Interviewer: The target is a PhoU domain-containing protein from Dictyobacter: MAGSQVAVLRQQIESICFSMNRGLSGLASGTARHTFIVHKHMELQSAQEQLAHVIGDEKSIVTMCEIYERSVVDG

The starting nanobody, numbered sequentially, is: DVQLVESGGGLVQPGGSLRLSCAASGDISSFNLLGWYRQAPGKQRELVATILLGVLKMYADSVKGRFTISRDNAKNTVYLQMNSLRPEDTAVYYCNAVRRPSPTTYEDYWGQGTLVTVSS

This is the structural model for those sequences.
Amino acid sequence: MAGSQVAVLRQQIESICFSMNRGLSGLASGTARHTFIVHKHMELQSAQEQLAHVIGDEKSIVTMCEIYERSVVDG
Amino acid sequence: DVQLVESGGGLVQPGGSLRLSCAASGDISSFNLLGWYRQAPGKQRELVATILLGVLKMYADSVKGRFTISRDNAKNTVYLQMNSLRPEDTAVYYCNAVRRPSPTTYEDYWGQGTLVTVSS
């Protein structure tokens, strides 16, 4: 159960990071970038908090940062 | 109520550096997302940098490698270190703080801004 939950939450974080990178890369040109950025960061924090309940605060933050770094570097 | 006060703006030559500070009246660690935006005359306010949970930093493409955002919880302050400044960095810089009191709501605070002018 915990392993499956971790995998789902990691995938959610990946999806949020991907969506954020596409918006920041200008695909949402002409929109309110602040509202988009705030909304995406709040989604990301919500997923990170859920992950923290399973693997702990420190590990969840490290995981979030790793996923973000991979999405920025690879995108 | 939370008040944000920016400082450190001024006139600087191209290639120069400035460090902006944003002092918060409340506990800055209570804010999930902190950021810097800028607005040049006649243009829309644009993102410069954000820091999520004190650790995850994001930058606009135009400032990557030149600007660094940081947070000092002990001083209750957010910083923007600006290096290799260019004339196009001229703008009023605004500090932004966001916290989430519930899963579906957020509070959004802005400072009054500090002017940065990059000119030879």

Designer: All structures and binding effects here are computed estimates, untested by experiment.

Interviewer: What happens with the binder mutations Leu52Met, Leu56Arg and Tyr106Asp?

Designer: They are predicted to diminish binding greatly, and no reliable pose emerges. Originally, Leu52 touches target His41 and Leu44, Leu56 meets target Met64, Cys65 and Tyr68, and Tyr106 covers target Val38. Placing charges against two largely nonpolar patches is probably costly.

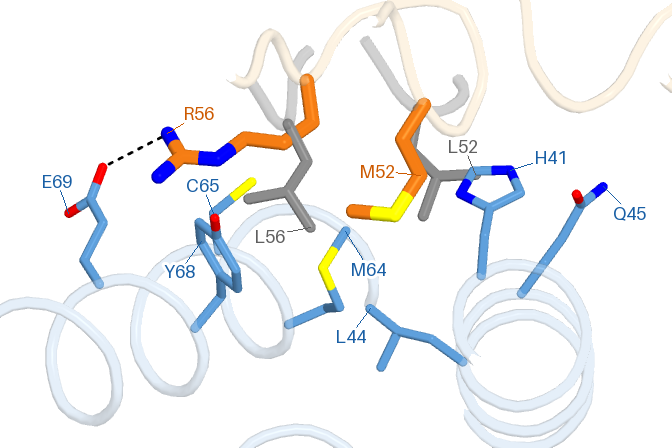
Leu56Arg and Leu52Met near target His41, Leu44, Met64 and Tyr68, with old side chains gray, new ones orange and target residues blue. Each close-up shows one of several predicted models, with close polar atoms joined by dashes; the text follows the consensus of the predictions, so the two can differ.

Interviewer: What about Leu33Gly with Met58Glu?

Designer: The pair ranks far lower, with no dependable pose. Glycine removes the CDR1 side chain lying against target Val38 and His41. Glutamate brings a charge to where Met58, in CDR2, nestles among target Met20, Leu24, His41 and Tyr68. Either could be damaging.

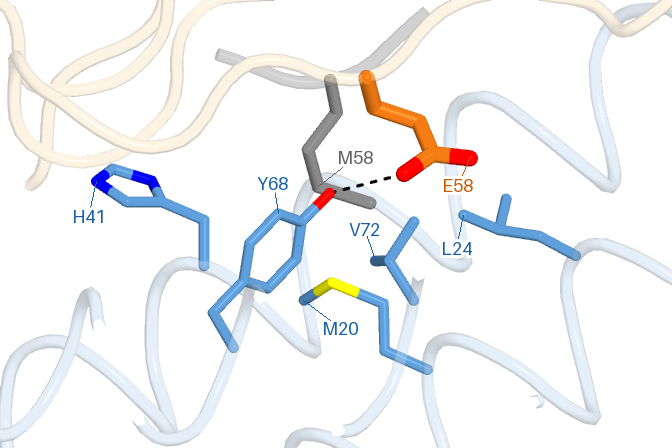
Met58Glu beside target Met20, Leu24, His41 and Tyr68.

Interviewer: Next come Leu56Ile, Asn96Glu and Arg100Ile.

Designer: The ranking hardly moves, so the starting design stays. Ile56 keeps leucine's contacts. In CDR3, Glu96 hydrogen-bonds to target His34, which asparagine only grazes, while Ile100 retains target Met42 but gives up the salt bridge to target Glu49. Gains and losses may cancel.

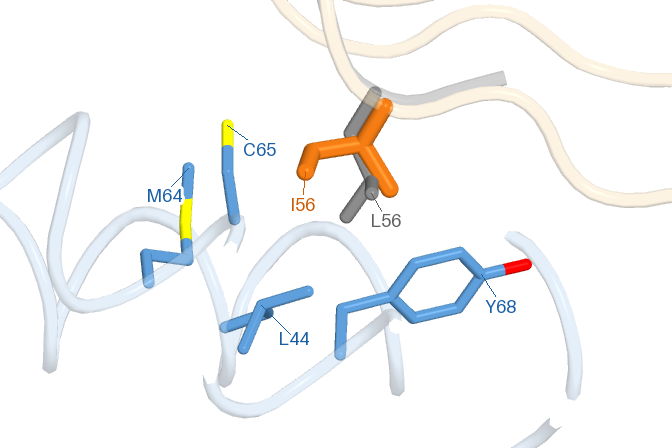
Leu56Ile beside target Met64, Cys65 and Tyr68.

Interviewer: And Leu56Asn with Asn96Tyr?

Designer: The modelled interface deteriorates. Tyr96 reaches target His34 and Val38, but binder Asp108 loses its hydrogen bond to that histidine. Asn56 no longer touches target Met64, and its polar amide is probably a poor substitute for leucine on this greasy surface.

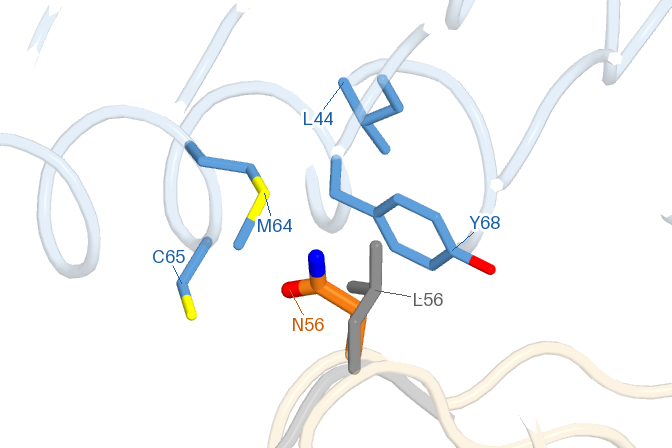
Leu56Asn near target Leu44, Met64, Cys65 and Tyr68.

Interviewer: How do Leu56Phe and Asn96Lys fare?

Designer: They are computed to be very unfavorable, leaving no trustworthy pose. Phenylalanine is hydrophobic like leucine but bulkier, and lysine puts a positive charge near target His34. Without a pose, I cannot tell which matters.

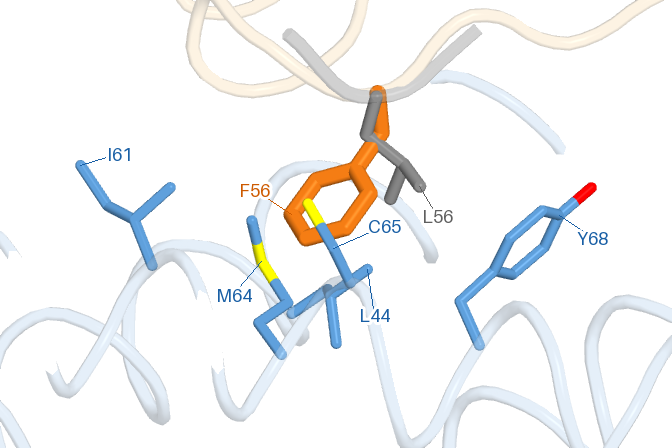
Leu56Phe, laid onto the earlier design's pose, near target Met64, Cys65 and Tyr68.

Interviewer: What do Leu33His and Thr50Ile do?

Designer: This variant ranks lower. His33 keeps target His41 but loses Val38. Ile50, in CDR2, cannot make threonine's hydrogen bond to target His41 and only brushes target Ile37. Binder Arg100 also loses its salt bridge, so the cost may be spread across several sites.

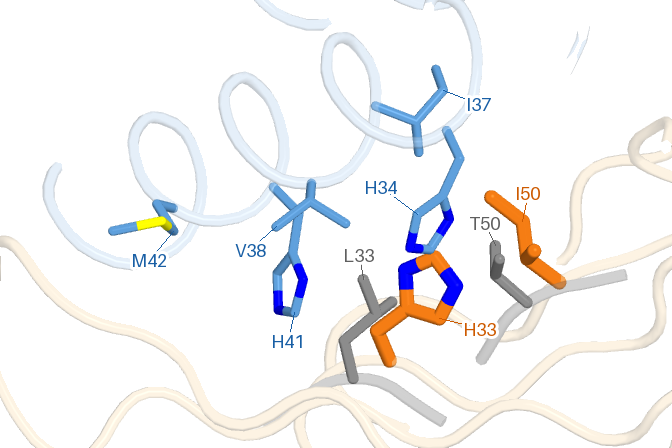
Leu33His and Thr50Ile near target Ile37, Val38 and His41.

Interviewer: Suppose the mutations are Leu53Tyr and Arg100Trp.

Designer: Predicted binding is essentially unchanged, and neither is kept. Tyr53 retains target Gln45, adds Met64 and hydrogen-bonds to Gln48. Trp100 trades the salt bridge for contact with target His41 and a hydrogen bond to Gln45. Large rings fit here, but the extra contacts bring no net benefit.

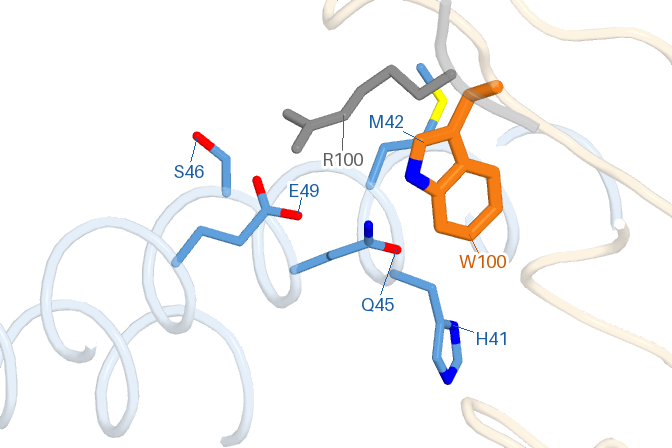
Arg100Trp near target His41, Met42, Gln45 and Glu49.

Interviewer: What if Leu33Gly and Met58Glu return with Arg99Lys?

Designer: The combination is computed to be unfavorable, though this time there is a pose. Gly33 makes no lasting contact, and Glu58 replaces methionine's packing with a hydrogen bond to target Tyr68, apparently a poor exchange. Binder residue 99 has no stable contact either way, so the contacts don't explain the milder setback.

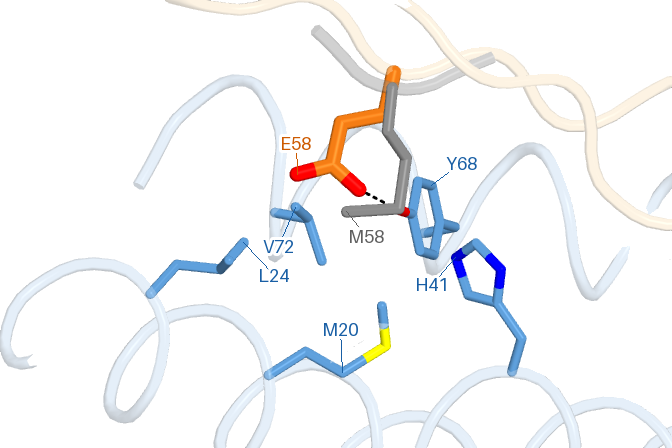
Met58Glu near target Met20, Leu24 and Tyr68.

Interviewer: Then we have Phe31Ile and Leu33Tyr, both in CDR1.

Designer: They are predicted to boost binding, giving a new best design so far. Tyr33 keeps target Val38 and His41 and extends to Ile37 and Met42, plausibly covering more of that helix's nonpolar face. Binder residue 31 has no persistent contact before or after, though an indirect contribution remains possible.

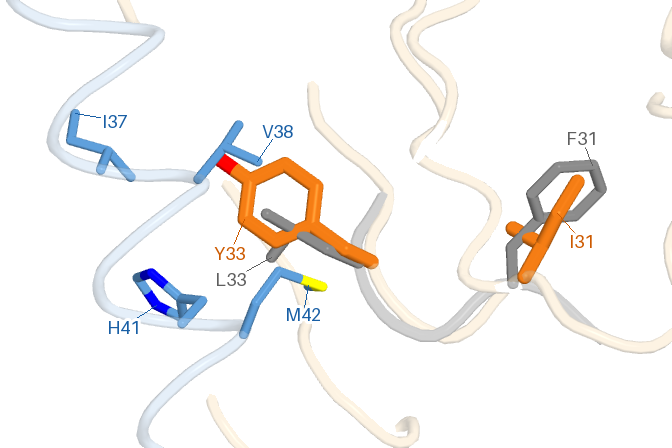
Leu33Tyr and Phe31Ile with target Ile37, Val38, His41 and Met42.

Interviewer: On that design, how do Asn32Arg, Leu52Thr and Leu56Phe work out?

Designer: They rank lower. Arg32 still touches target Gln45, Thr52 still touches target His41, and Phe56 adds target Leu44 to leucine's contacts. Little here explains the decline, although threonine offers less hydrophobic surface than leucine.

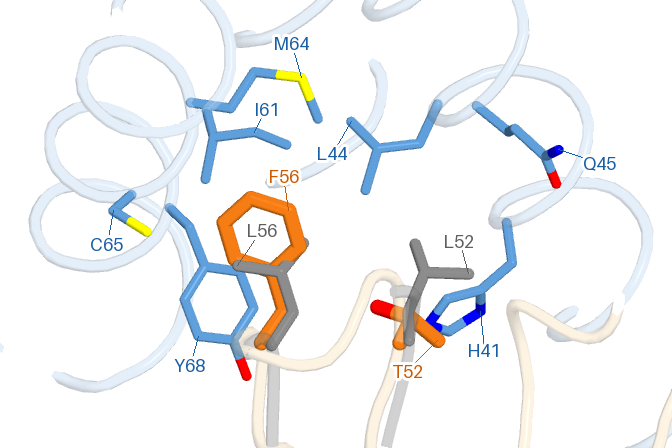
Leu56Phe and Leu52Thr near target His41, Leu44, Met64 and Tyr68.

Interviewer: What about Leu53Val and Met58Ile in CDR2?

Designer: The modelled interface improves, and both carry forward. Leu53 touches target Gln45 and Met64, while Val53 adds Leu44 and His41, including a backbone hydrogen bond to the histidine. The shorter side chain may let the loop settle closer. Ile58 stays on target Leu24, exchanging Ile37 and Val72 for Met20. Their separate contributions are unknown.

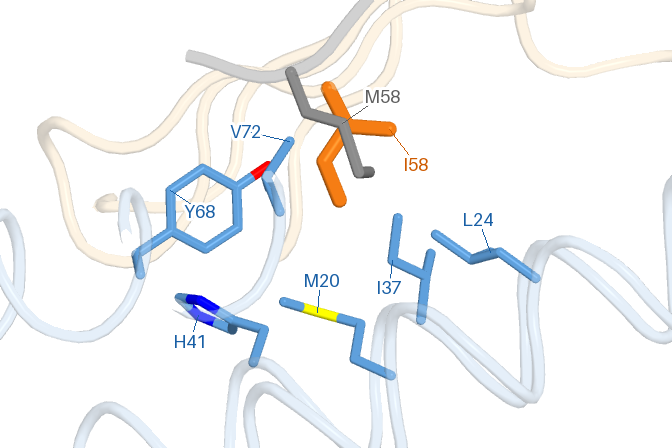
Met58Ile among target Met20, Leu24, Ile37 and Val72.

Interviewer: The following step pairs Asn32Gly with Tyr33Met.

Designer: It ranks about level, so the best design so far stands. Binder residue 32 only skims target His41 and Gln45 in either form. Met33 matches tyrosine's current contacts with target Ile37, Val38 and His41, suggesting that a flexible hydrophobic chain can replace the ring.

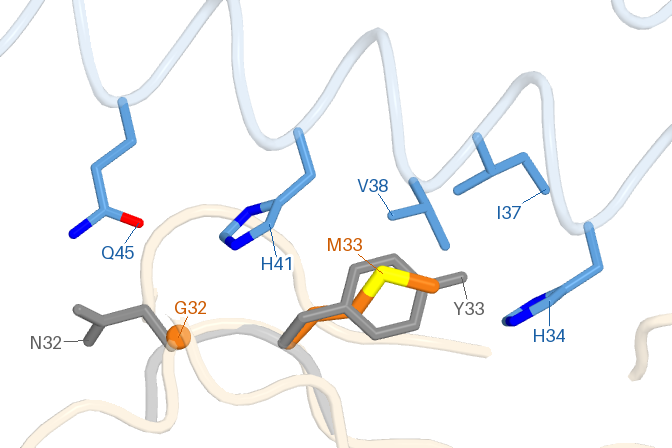
Tyr33Met and Asn32Gly near target Ile37, Val38, His41 and Gln45.

Interviewer: And Tyr33Asp with Val98Leu?

Designer: Predicted binding is sharply diminished, with no credible pose. Aspartate puts a short, charged group where tyrosine covers target Ile37, Val38 and His41. Binder Val98, in CDR3, also rests on target Val38, so the larger leucine might add crowding.

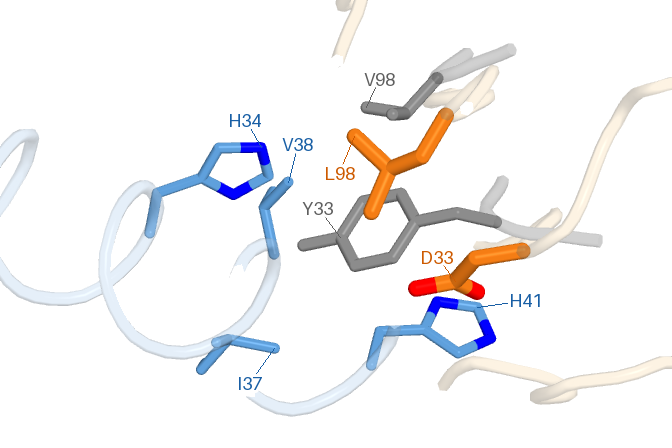
Tyr33Asp and Val98Leu near target Ile37, Val38 and His41.

Interviewer: What comes of Tyr33Met, Leu52Ile and Asp108Glu?

Designer: Together they are computed to be favorable, and this becomes the best design so far. Met33 preserves tyrosine's contacts, Ile52 stays against target Met20 and His41, and Glu108 keeps the hydrogen bond to target His34, though not aspartate's packing. Binder Asn32 regains target Gln45. Such similar contacts don't account for the gain; a subtly better fit is possible.

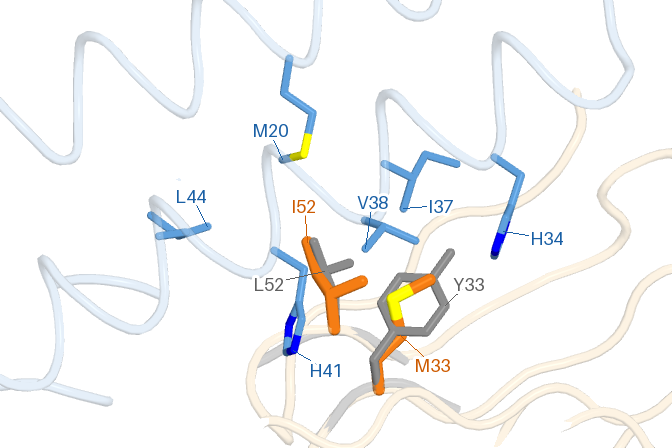
Tyr33Met and Leu52Ile near target Met20, Ile37, Val38 and His41.

Interviewer: From there, what do Thr50Val, Thr104Arg and Tyr106Lys do?

Designer: The design ranks much lower and has no convincing pose. Both threonines are marginal contacts, whereas Tyr106 lies on target Val38 and Met42. Replacing that ring with lysine, with another positive charge close by in CDR3, is a plausible cause.

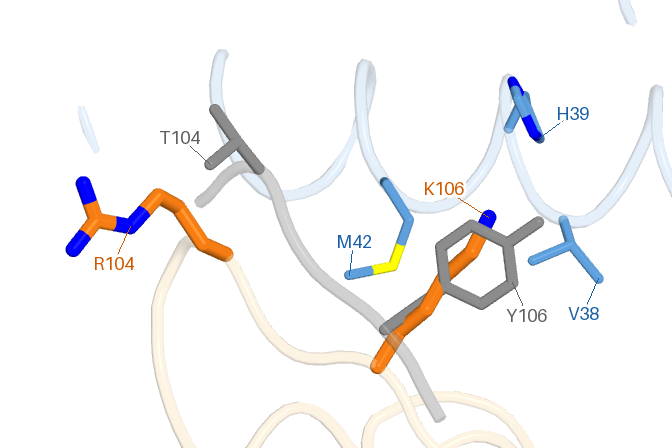
Tyr106Lys and Thr104Arg near target Val38, His39 and Met42.

Interviewer: Ile31Phe, Ile52Leu and Glu108Asp restore starting residues. With what effect?

Designer: The modelled interface deteriorates. Leu52 keeps target Met20 but shifts from His41 to Ile37, and binder Val53 also stops packing against His41. Asp108 still bonds to target His34, and Phe31 makes no steady contact. At least one of the replaced residues evidently helps, perhaps by maintaining the fit around target His41.

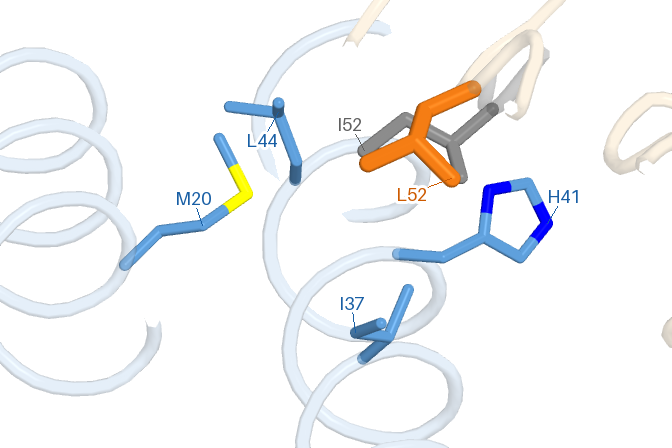
Ile52Leu near target Met20, Ile37 and His41.

Interviewer: How about Leu56Arg with Arg100Glu?

Designer: They are predicted to diminish binding severely, and the pose becomes unreliable. Arg100 touches target Met42 and Gln45, hydrogen-bonds to Ser46 and pairs with Glu49, which would probably repel a glutamate. Arg56 again introduces charge into the hydrophobic patch around target Met64.

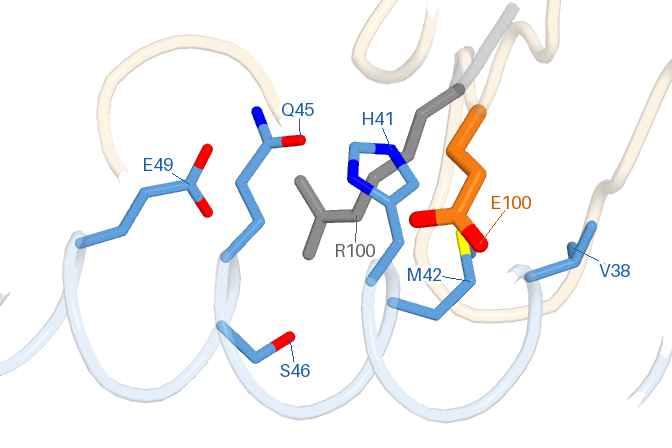
Arg100Glu, laid onto the earlier design's pose, near target Met42, Gln45, Ser46 and Glu49.

Interviewer: And Thr50Ser, Lys57Asn and Asn96Gly?

Designer: That step is computed to be strongly unfavorable. Ser50 and Gly96 lose faint contacts with target Ile37 and His34, respectively. Asn57 lacks lysine's backbone hydrogen bond to target Tyr68, and binder Val53 loses its packing on target His41. These losses seem small for such a drop, so loop shape may be involved.

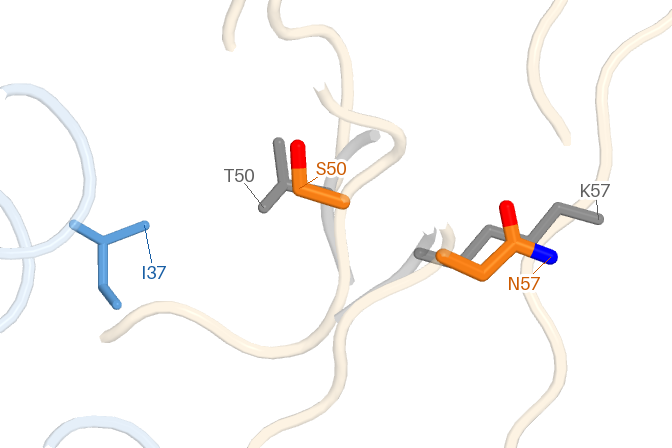
Lys57Asn and Thr50Ser with target Ile37.

Interviewer: What happens with Val53Ile and Pro103Met?

Designer: The pair ranks lower. Ile53 keeps target Leu44, Gln45 and Met64 but loses both the packing and the backbone hydrogen bond with His41, as though the extra carbon holds the loop away. Binder Met33 loses that histidine too. Met103, like proline, only grazes target Met42 and Ser46.

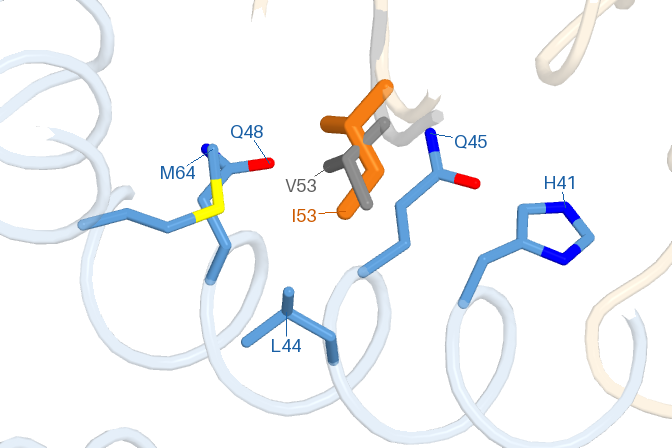
Val53Ile near target His41, Leu44, Gln45 and Met64.

Interviewer: Which design is best overall?

Designer: The one carrying Phe31Ile, Leu33Met, Leu52Ile, Leu53Val, Met58Ile and Asp108Glu relative to the start. It ranks far higher than the starting design, with a confidently predicted interface.

Its sequence is: DVQLVESGGGLVQPGGSLRLSCAASGDISSINMLGWYRQAPGKQRELVATIIVGVLKIYADSVKGRFTISRDNAKNTVYLQMNSLRPEDTAVYYCNAVRRPSPTTYEEYWGQGTLVTVSS

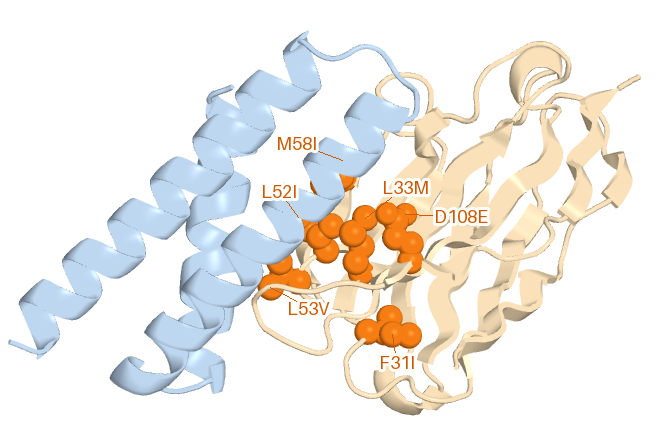
The final complex, with the target pale blue, the binder pale orange and side chains that differ from the start as orange spheres.

Interviewer: So what does this target want from a binder?

Designer: The predictions favor close hydrophobic packing on its helices, especially around target His41. That means methionine or tyrosine at binder position 33, covering target Ile37, Val38 and His41. In CDR2, they favor Ile52 against target Met20 and His41, a compact Val53 whose backbone bonds to that histidine, leucine or isoleucine at 56 against target Met64, Cys65 and Tyr68, and Ile58 on target Leu24.

Binder Val98 and Tyr106 cover target Val38, while binder Tyr37, Glu108 and Trp110 surround target His34, the first two with hydrogen bonds. Binder Arg100 complements target Glu49, although variants with isoleucine or tryptophan there hold level.

The predictions disfavor designs with charges at binder positions 33, 56, 58 or 106, glycine or histidine at 33, asparagine or phenylalanine at 56, glutamate at 100, or a replacement for Thr50. Because mutations always come in groups, these preferences are inferences, and extra contacts alone do not guarantee better predicted binding.